The starting design was a 124-residue nanobody set against a cyanobacterial DUF4926 domain-containing protein. Its CDR3 lay along one target strand, pairing with it through backbone hydrogen bonds, while CDR1, CDR2 and part of the framework covered an acidic stretch nearby.

Target sequence: MSKKIKIGEQVTLVENLPDLGLFRGQVGTVVQEYEPGVYDVEFRFLSGRDQLIVTTLRSGMLMPLHPVKR

Starting nanobody: QVQLQESGGGLVQTGGSLRLSCKASGRTSSIDRMAWSRQAPGKQREFVASIRVSDGYTYYSGSVKGRFTVSRDNAKETVYLQMNDLKPEDSAVYYCAALAPLEGGPPYLFRRYWGRGTQVTVSS

Co-folded model of the target and the binder:
């Protein structure tokens, strides 16, 4: 089931991506949509340098940070 | 490595039609899907349409649905965007993108390729 995700929204990574140095729960910002369910997400690293990485991911790897419905 | 080359942009009157092409070259057998995006001056690049290579499934943004059609010619490694009933708000640089799964990587991670873009200008 695809999640509703928009450019500019914050999301969290739901699984580790150790080859990229990214971890579950790490926050990123959606910066590009290719279609519903496939996005570029920009993550900021805090280890030693202030660096950005952009990854192209299916929405199943992402959780919106601000769920609005209870 | 994949290279993308767009063509078919130009100046057209409101209500007119254009057909954009995007030819892929290089390691094209790895491409999982191709997409069209557009960017008008001062605006964010936005999704327009996409096509999945495996089954031809298509997606459209709400702003173009019913007016634009994306299609693919497998033999020519070319994706098309047929744009009908064009409006001034469709004026933008149109970009082609291709996504390929990383070889040996997780199935939800992609390598992305972009073309250089082609300008579409719709006059009122």
């Amino acid at each position: 089931m695809s999640k509703k995700i928009k450019i500019g929204e914050q999301v969290t990574l739901v699984e580790n991506l150790p080859d990229l140095g990214l971890f579950r729960g790490q926050v990123g910002t959606v910066v590009q949509e290719y279609e519903p369910g496939v996005y570029d997400v920009e993550f900021r690293f805090l280890s030693g340098r202030d660096q950005l990485i952009v990854t192209t991911l299916r929405s199943g790897m992402l959780m919106p940070l601000h769920p609005v419905k209870r | 490595q994949v290279q993308l080359q767009e063509s078919g942009g130009g100046l057209v009157q409101t209500g007119g039609s254009l057909r954009l092409s995007c030819k892929a070259s290089g390691r094209t057998s790895s491409i999982d899907r191709m997409a069209w995006s557009r960017q008008a001056p001062g605006k964010q690049r936005e999704f327009v349409a996409s096509i999945r290579v495996s089954d031809g499934y298509t997606y459209y943004s709400g702003s173009v649905k019913g007016r634009f059609t994306v299609s693919r010619d497998n033999a020519k490694e070319t994706v098309y965007l047929q744009m009908n009933d064009l409006k001034p708000e469709d004026s933008a640089v149109y970009y082609c993108a291709a996504l390929a799964p990383l070889e040996g990587g997780p199935p939800y991670l992609f390598r992305r390729y972009w073309g250089r873009g082609t300008q579409v200008t719709v006059s009122s």

Nobody measured binding here; the structures and outcomes alike were computed predictions. Numbering runs sequentially along each chain, with no antibody scheme, and residues are the binder's unless marked as the target's.

The first mutant combined S50T, L99I and Y108R. Ser50 had hydrogen-bonded to target Glu35, Leu99 had rested on target Tyr34 and Thr56, and Tyr108 had touched target Glu15, Arg58 and Met61. With these in place, the binder was predicted to fall far short of the start. No reliable pose emerged; an arginine beside target Arg58 may have been repelled, though any of the three could be responsible.

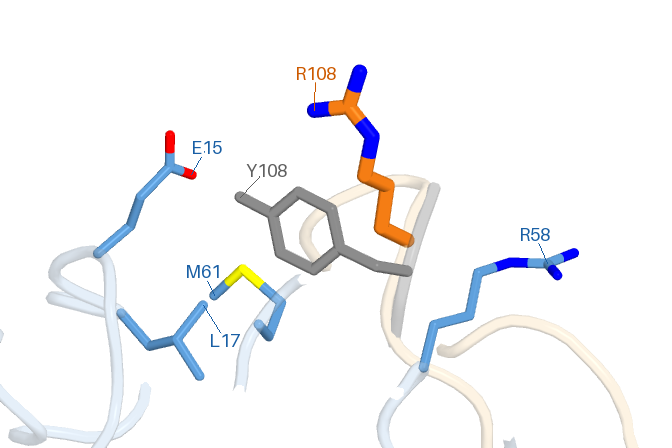
Y108R laid onto the earlier pose near target Glu15, Arg58 and Met61, with the old side chain gray, the new one orange and target residues blue. Dashes in these pictures mark polar contacts in a single prediction; a bond that most other predictions lack is treated as absent in the text.

R33Q and R112E altered two arginines, which formed salt bridges with target Glu35 and Asp40 respectively. The pair was a large setback for predicted binding, and the model could not place the binder with confidence. Glutamate would face an aspartate, a plausible source of repulsion.

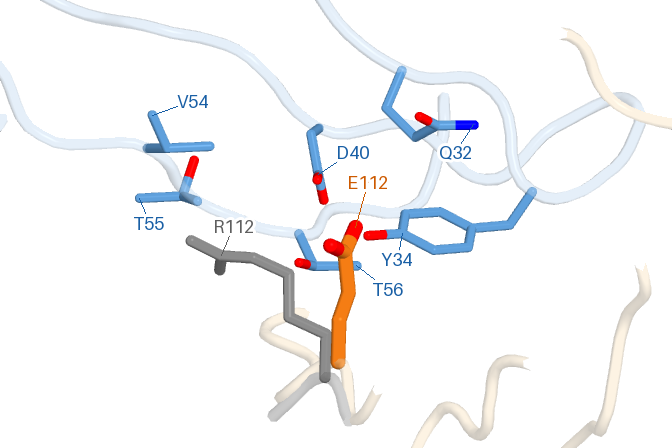
R112E on the earlier pose, near target Tyr34, Asp40 and Thr56.

R33Q was then tried alone, at the CDR1 arginine lying against target Glu35 and near target Arg58. It gave a large loss in computed affinity and no dependable pose. Giving up that salt bridge for a neutral amide was apparently damaging enough by itself.

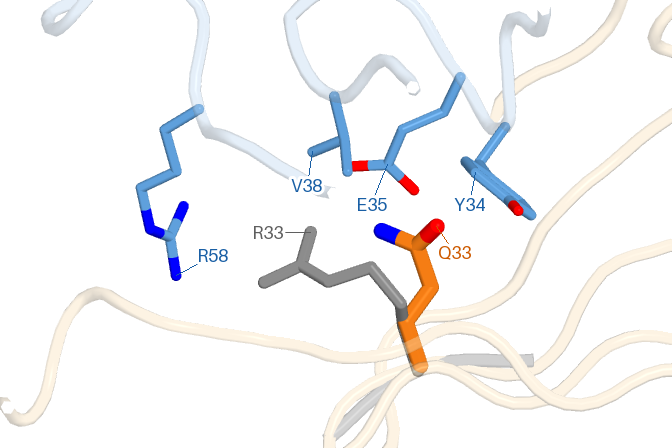
R33Q on the earlier pose, near target Glu35 and Arg58.

Next came R52N and Y108L. Arg52, in CDR2, had no stable partner, while Tyr108, in CDR3, hydrogen-bonded to target Glu15 and lay on target Arg58 and Met61. The model had this mutant outperforming the start, and it became the working design. Leu108 kept the packing and a backbone bond to target Arg58, so the lost Glu15 bond seemed dispensable. Asn52 found no partner, and the contacts did not explain the gain.

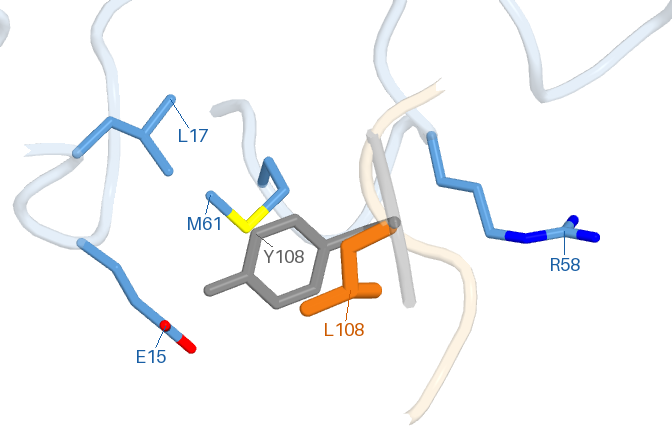
Y108L beside target Glu15, Arg58 and Met61.

A97L, L109V and R112P all fell in CDR3. Ala97 had touched target Tyr34, Leu109 target Leu17 and Leu57, and Arg112 target Asp40, Val54 and Thr56. Together they appeared, in the model, to bind far less well than the working design, with no trustworthy pose. Proline cannot form arginine's salt bridge and may also have distorted the loop.

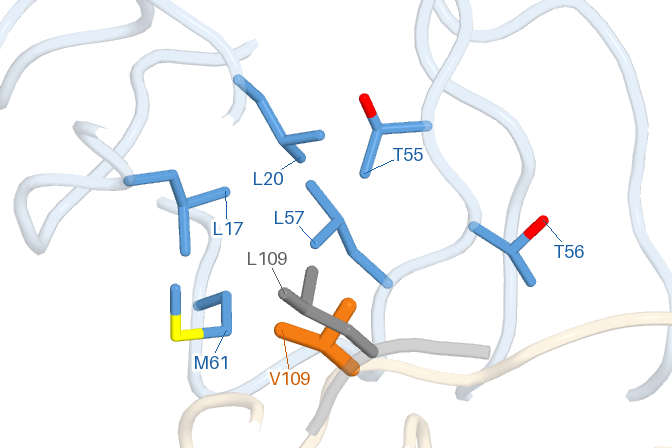
L109V among target Leu17, Leu20 and Leu57.

Y59K and L109T changed a CDR2 tyrosine lying on target Glu35 and Pro36, and the leucine against target Leu17 and Leu57. This was a setback for predicted binding. Lys59 gained a salt bridge to target Glu35 and a hydrogen bond to the Pro36 backbone, and Thr109 kept both neighbours, so the contacts offered no clear reason.

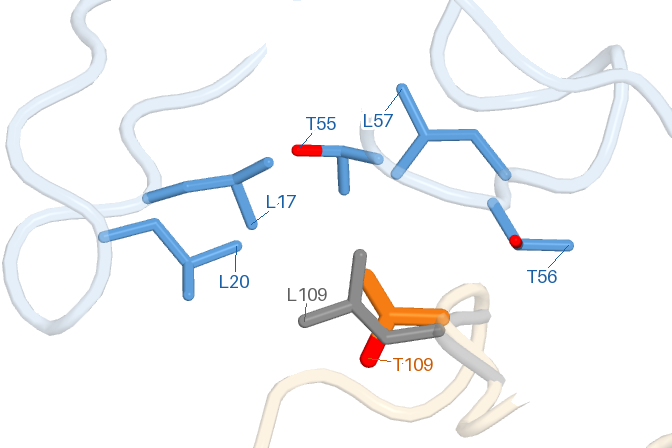
L109T near target Leu17 and Leu57.

R33K, Y59F and R112E touched the salt bridges to target Glu35 and Asp40, and the ring on target Pro36. Computed affinity dropped steeply, and the pose became uncertain. The first two mutations were conservative, making the charge reversal the likeliest culprit.

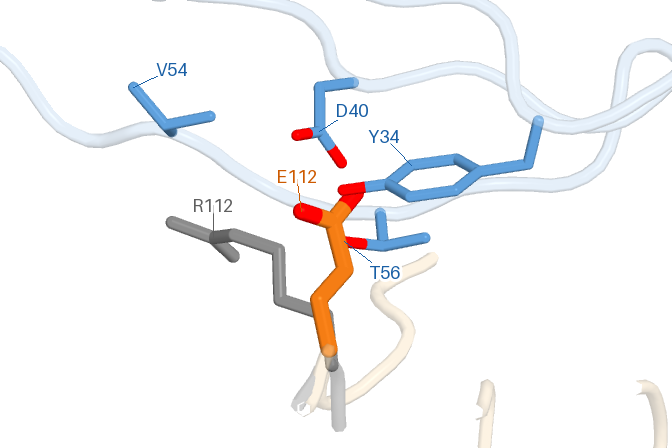
R112E on the earlier pose, facing target Asp40, Val54 and Thr56.

Another mutant carried R33Y, Y59K and L102P. Arg33 and Tyr59 had both contacted target Glu35, while Leu102 had no steady contact. The prediction put it ahead, and all three mutations entered the working design. Tyr33 packed against target Tyr34, Glu35 and Val38 and hydrogen-bonded to Glu35, as Asn52 now did too. Lys59 paired with target Glu33, Phe47 shifted toward target Gln32, and Pro102 stayed clear. Broader packing with no positive charge beside target Arg58 probably helped, although no mutation was isolated.

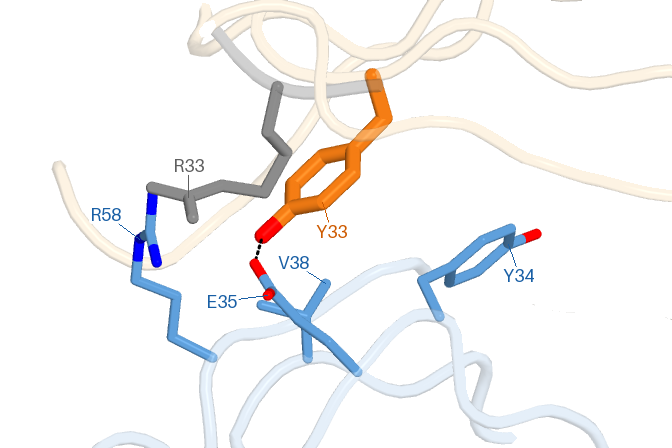
R33Y with target Tyr34, Glu35, Val38 and Arg58.

Y33K and L108Y replaced that new tyrosine and the leucine lying on target Arg58, Gly60 and Met61. With both in place, the binder was expected to underperform the working design. The pose shifted, and Lys33 formed a salt bridge with target Glu35 but lost target Tyr34 and put a positive charge near target Arg58. Tyr108 traded target Gly60 for Leu17. The bridge seemingly did not repay the lost packing.

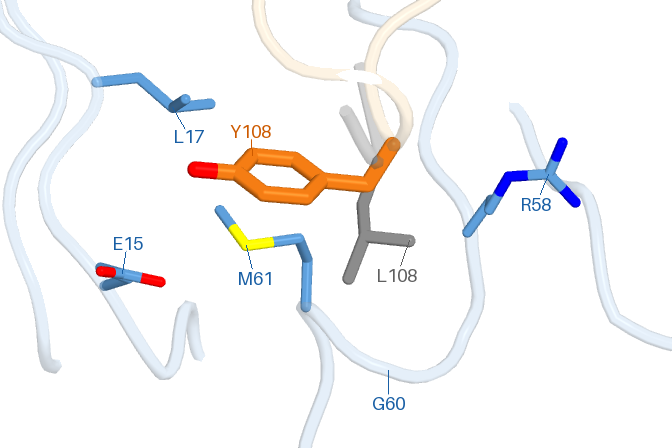
L108Y near target Leu17, Arg58, Gly60 and Met61.

Y33K was also combined with P106Y and R112F. Besides Tyr33's packing, this involved Pro106, on target Leu17, and Arg112, now bonded to target Tyr34, Asp40 and Thr56. It was a severe setback for modelled binding, without a credible pose. Phenylalanine could supply none of arginine's polar bonds, which may have contributed.

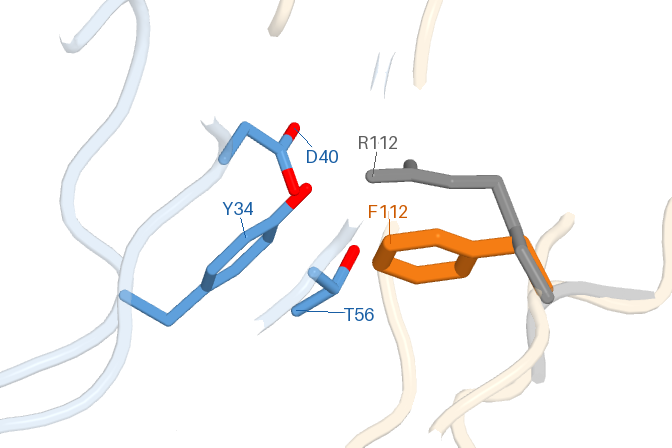
R112F on the earlier pose, near target Tyr34, Asp40 and Thr56.

L109T returned by itself, at a leucine now touching target Leu17, Leu20 and Leu57. It brought a gain in predicted affinity and was carried forward. Thr109 kept target Leu17 and Leu57 but lost Leu20, which did not explain the improvement. Its earlier showing may have reflected the accompanying Y59K or the different background.

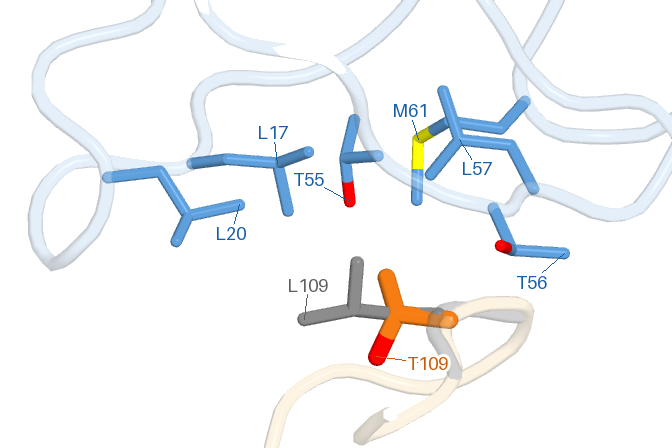
L109T among target Leu17, Leu20 and Leu57.

Y33Q exchanged the ring on target Tyr34, Glu35 and Val38 for an amide. The working design remained much the better predicted binder, and the mutant had no settled pose. Glutamine can hydrogen-bond, so that ability alone was apparently insufficient here.

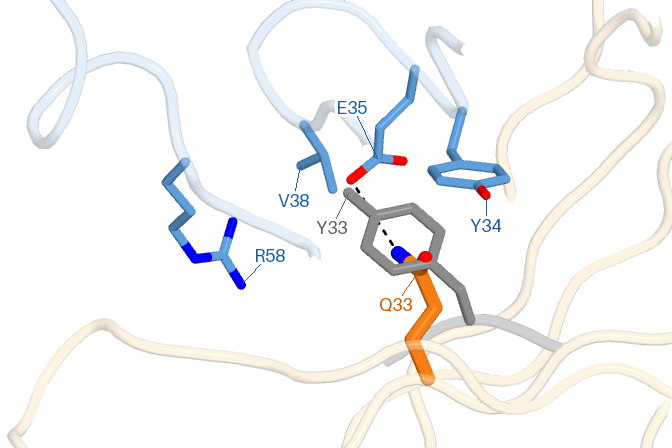
Y33Q with target Tyr34, Glu35 and Val38.

Y33N put a shorter amide against the same target residues. This binder also appeared far weaker in the model and could not be reliably placed. Both amides lacked tyrosine's broad surface and the charge of arginine or lysine, probably leaving too little to hold target Glu35.

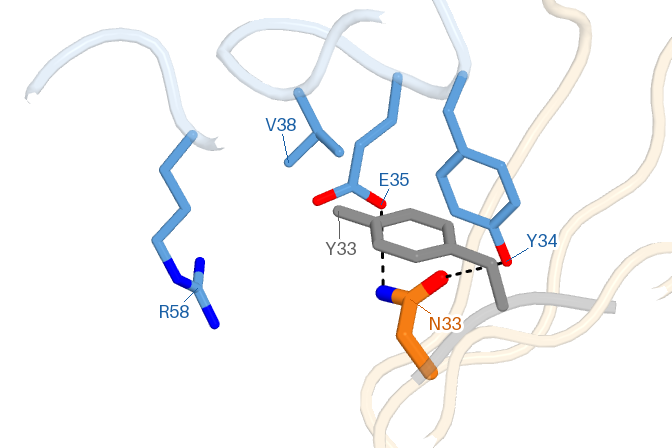
Y33N with target Tyr34, Glu35 and Val38.

Y33Q, K59Y and R112G together changed that ring and the salt bridges to target Glu33 and Asp40. They were a major setback for predicted binding, with no convincing pose. Since Y33Q alone had done as much, little could be learned about the other two.

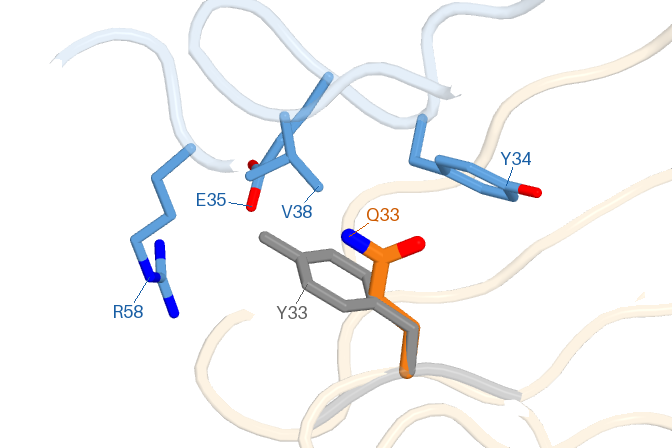
Y33Q on the earlier pose, near target Tyr34, Glu35 and Val38.

Y33Q was then paired with L108Y, at the leucine over target Arg58, Gly60 and Met61. Computed affinity fell heavily, and the placement was again unreliable. Tyrosine at 108 evidently could not make up for glutamine at 33.

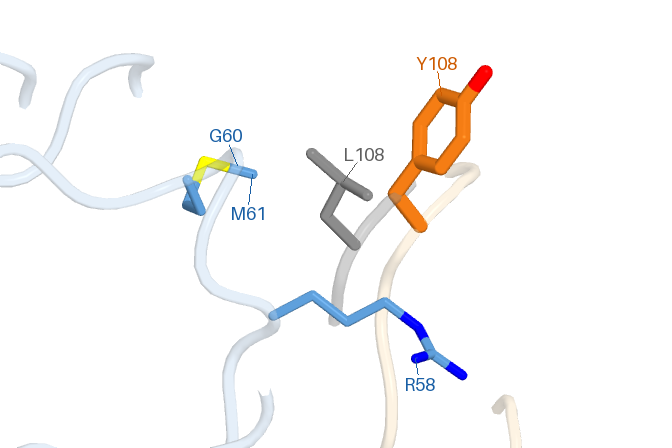
L108Y on the earlier pose, near target Arg58, Gly60 and Met61.

D32G and Y57V changed a CDR1 aspartate paired with target Arg58 and a CDR2 tyrosine lying on target Glu35 and Pro36. The prediction left the working design far ahead. Neither new residue held a contact, and Arg112 lost its hydrogen bond to target Tyr34. Both were probably too short to reach the old partners, though their costs could not be separated.

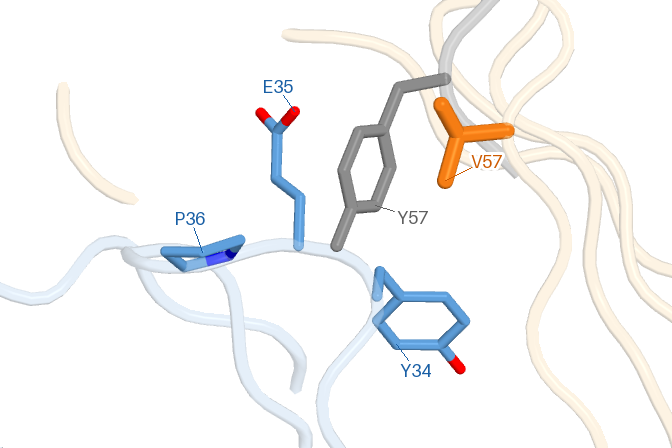
Y57V near target Tyr34, Glu35 and Pro36.

L108F set an aromatic ring where leucine met target Arg58, Gly60 and Met61. The binder was predicted to roughly match the working design, which kept its leucine. Phe108 made the same contacts, including the backbone bond, suggesting room for either hydrophobic shape.

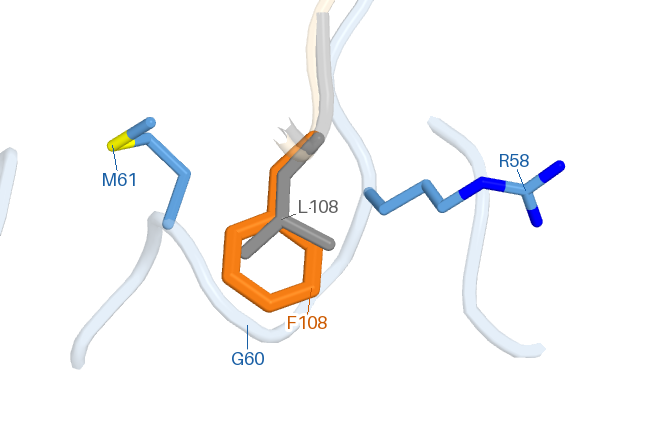
L108F against target Arg58, Gly60 and Met61.

D32L, L99G and R112T altered the partners of target Arg58 and Asp40, along with the leucine on target Tyr34 and Thr56. This was a large setback for modelled binding, and no firm pose was found. Removing two salt bridges and a packing side chain was presumably too much.

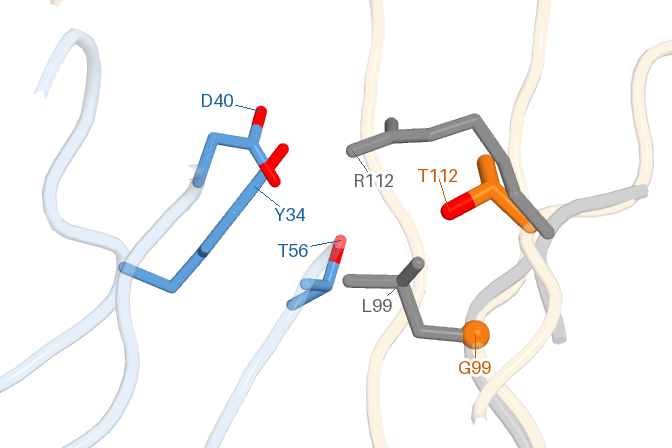
R112T and L99G on the earlier pose, near target Tyr34, Asp40 and Thr56.

S50F, N52R and R112Y changed a serine against target Tyr34, the asparagine bonded to target Glu35, and the arginine at target Asp40. Predicted affinity dropped sharply, with no believable pose. Crowding at 50 or the missing salt bridge could each account for it.

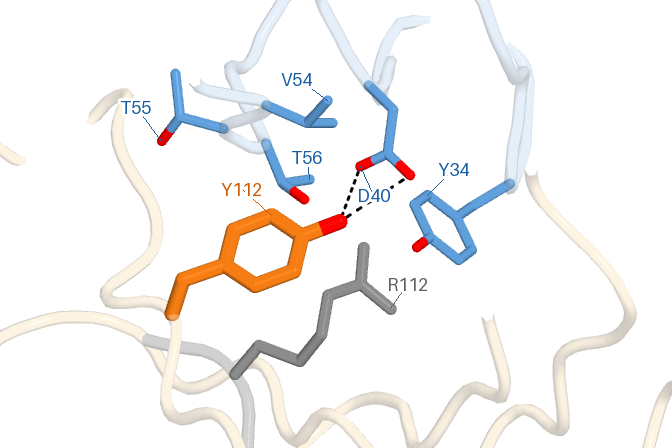
R112Y on the earlier pose, near target Tyr34, Asp40 and Thr56.

The best design overall was therefore the one completed by L109T, also carrying R33Y, R52N, Y59K, L102P and Y108L. It was predicted to bind far better than the start, through a confidently modelled interface.

Final nanobody: QVQLQESGGGLVQTGGSLRLSCKASGRTSSIDYMAWSRQAPGKQREFVASINVSDGYTKYSGSVKGRFTVSRDNAKETVYLQMNDLKPEDSAVYYCAALAPPEGGPPLTFRRYWGRGTQVTVSS

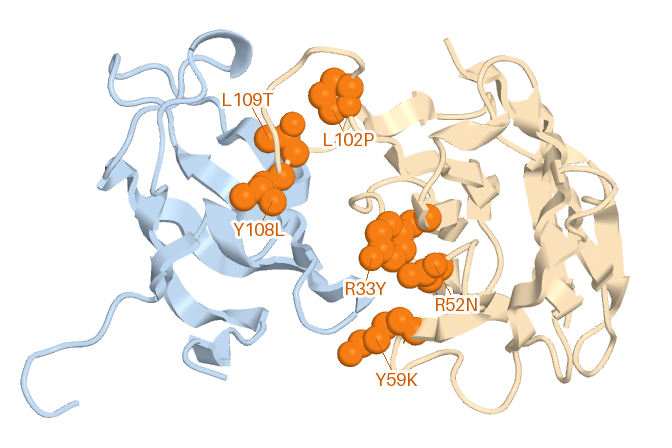
The final complex, with the target pale blue, the binder pale orange and side chains that differ from the start as orange spheres.

The predictions favored a binder that surrounds target Tyr34 and Glu35 while pairing its CDR3 backbone, at 108 and Phe110, with target Arg58 and Thr56. Position 33 did best with tyrosine, which both packs and hydrogen-bonds, supported by Phe47, Ser50, Asn52, Tyr57 and Leu99. Leucine or phenylalanine suited 108, and threonine was preferred to leucine at 109 in the final background. Around these, the favored charges complemented the target: Asp32 for its Arg58, Lys59 for its Glu33 and Arg112 for its Asp40. The models argued against glutamine or asparagine at 33, and against shrinking 32 and 57 together. Every mutant lacking Arg112 was also predicted to fare far worse, so it looks worth keeping, although it was never changed alone.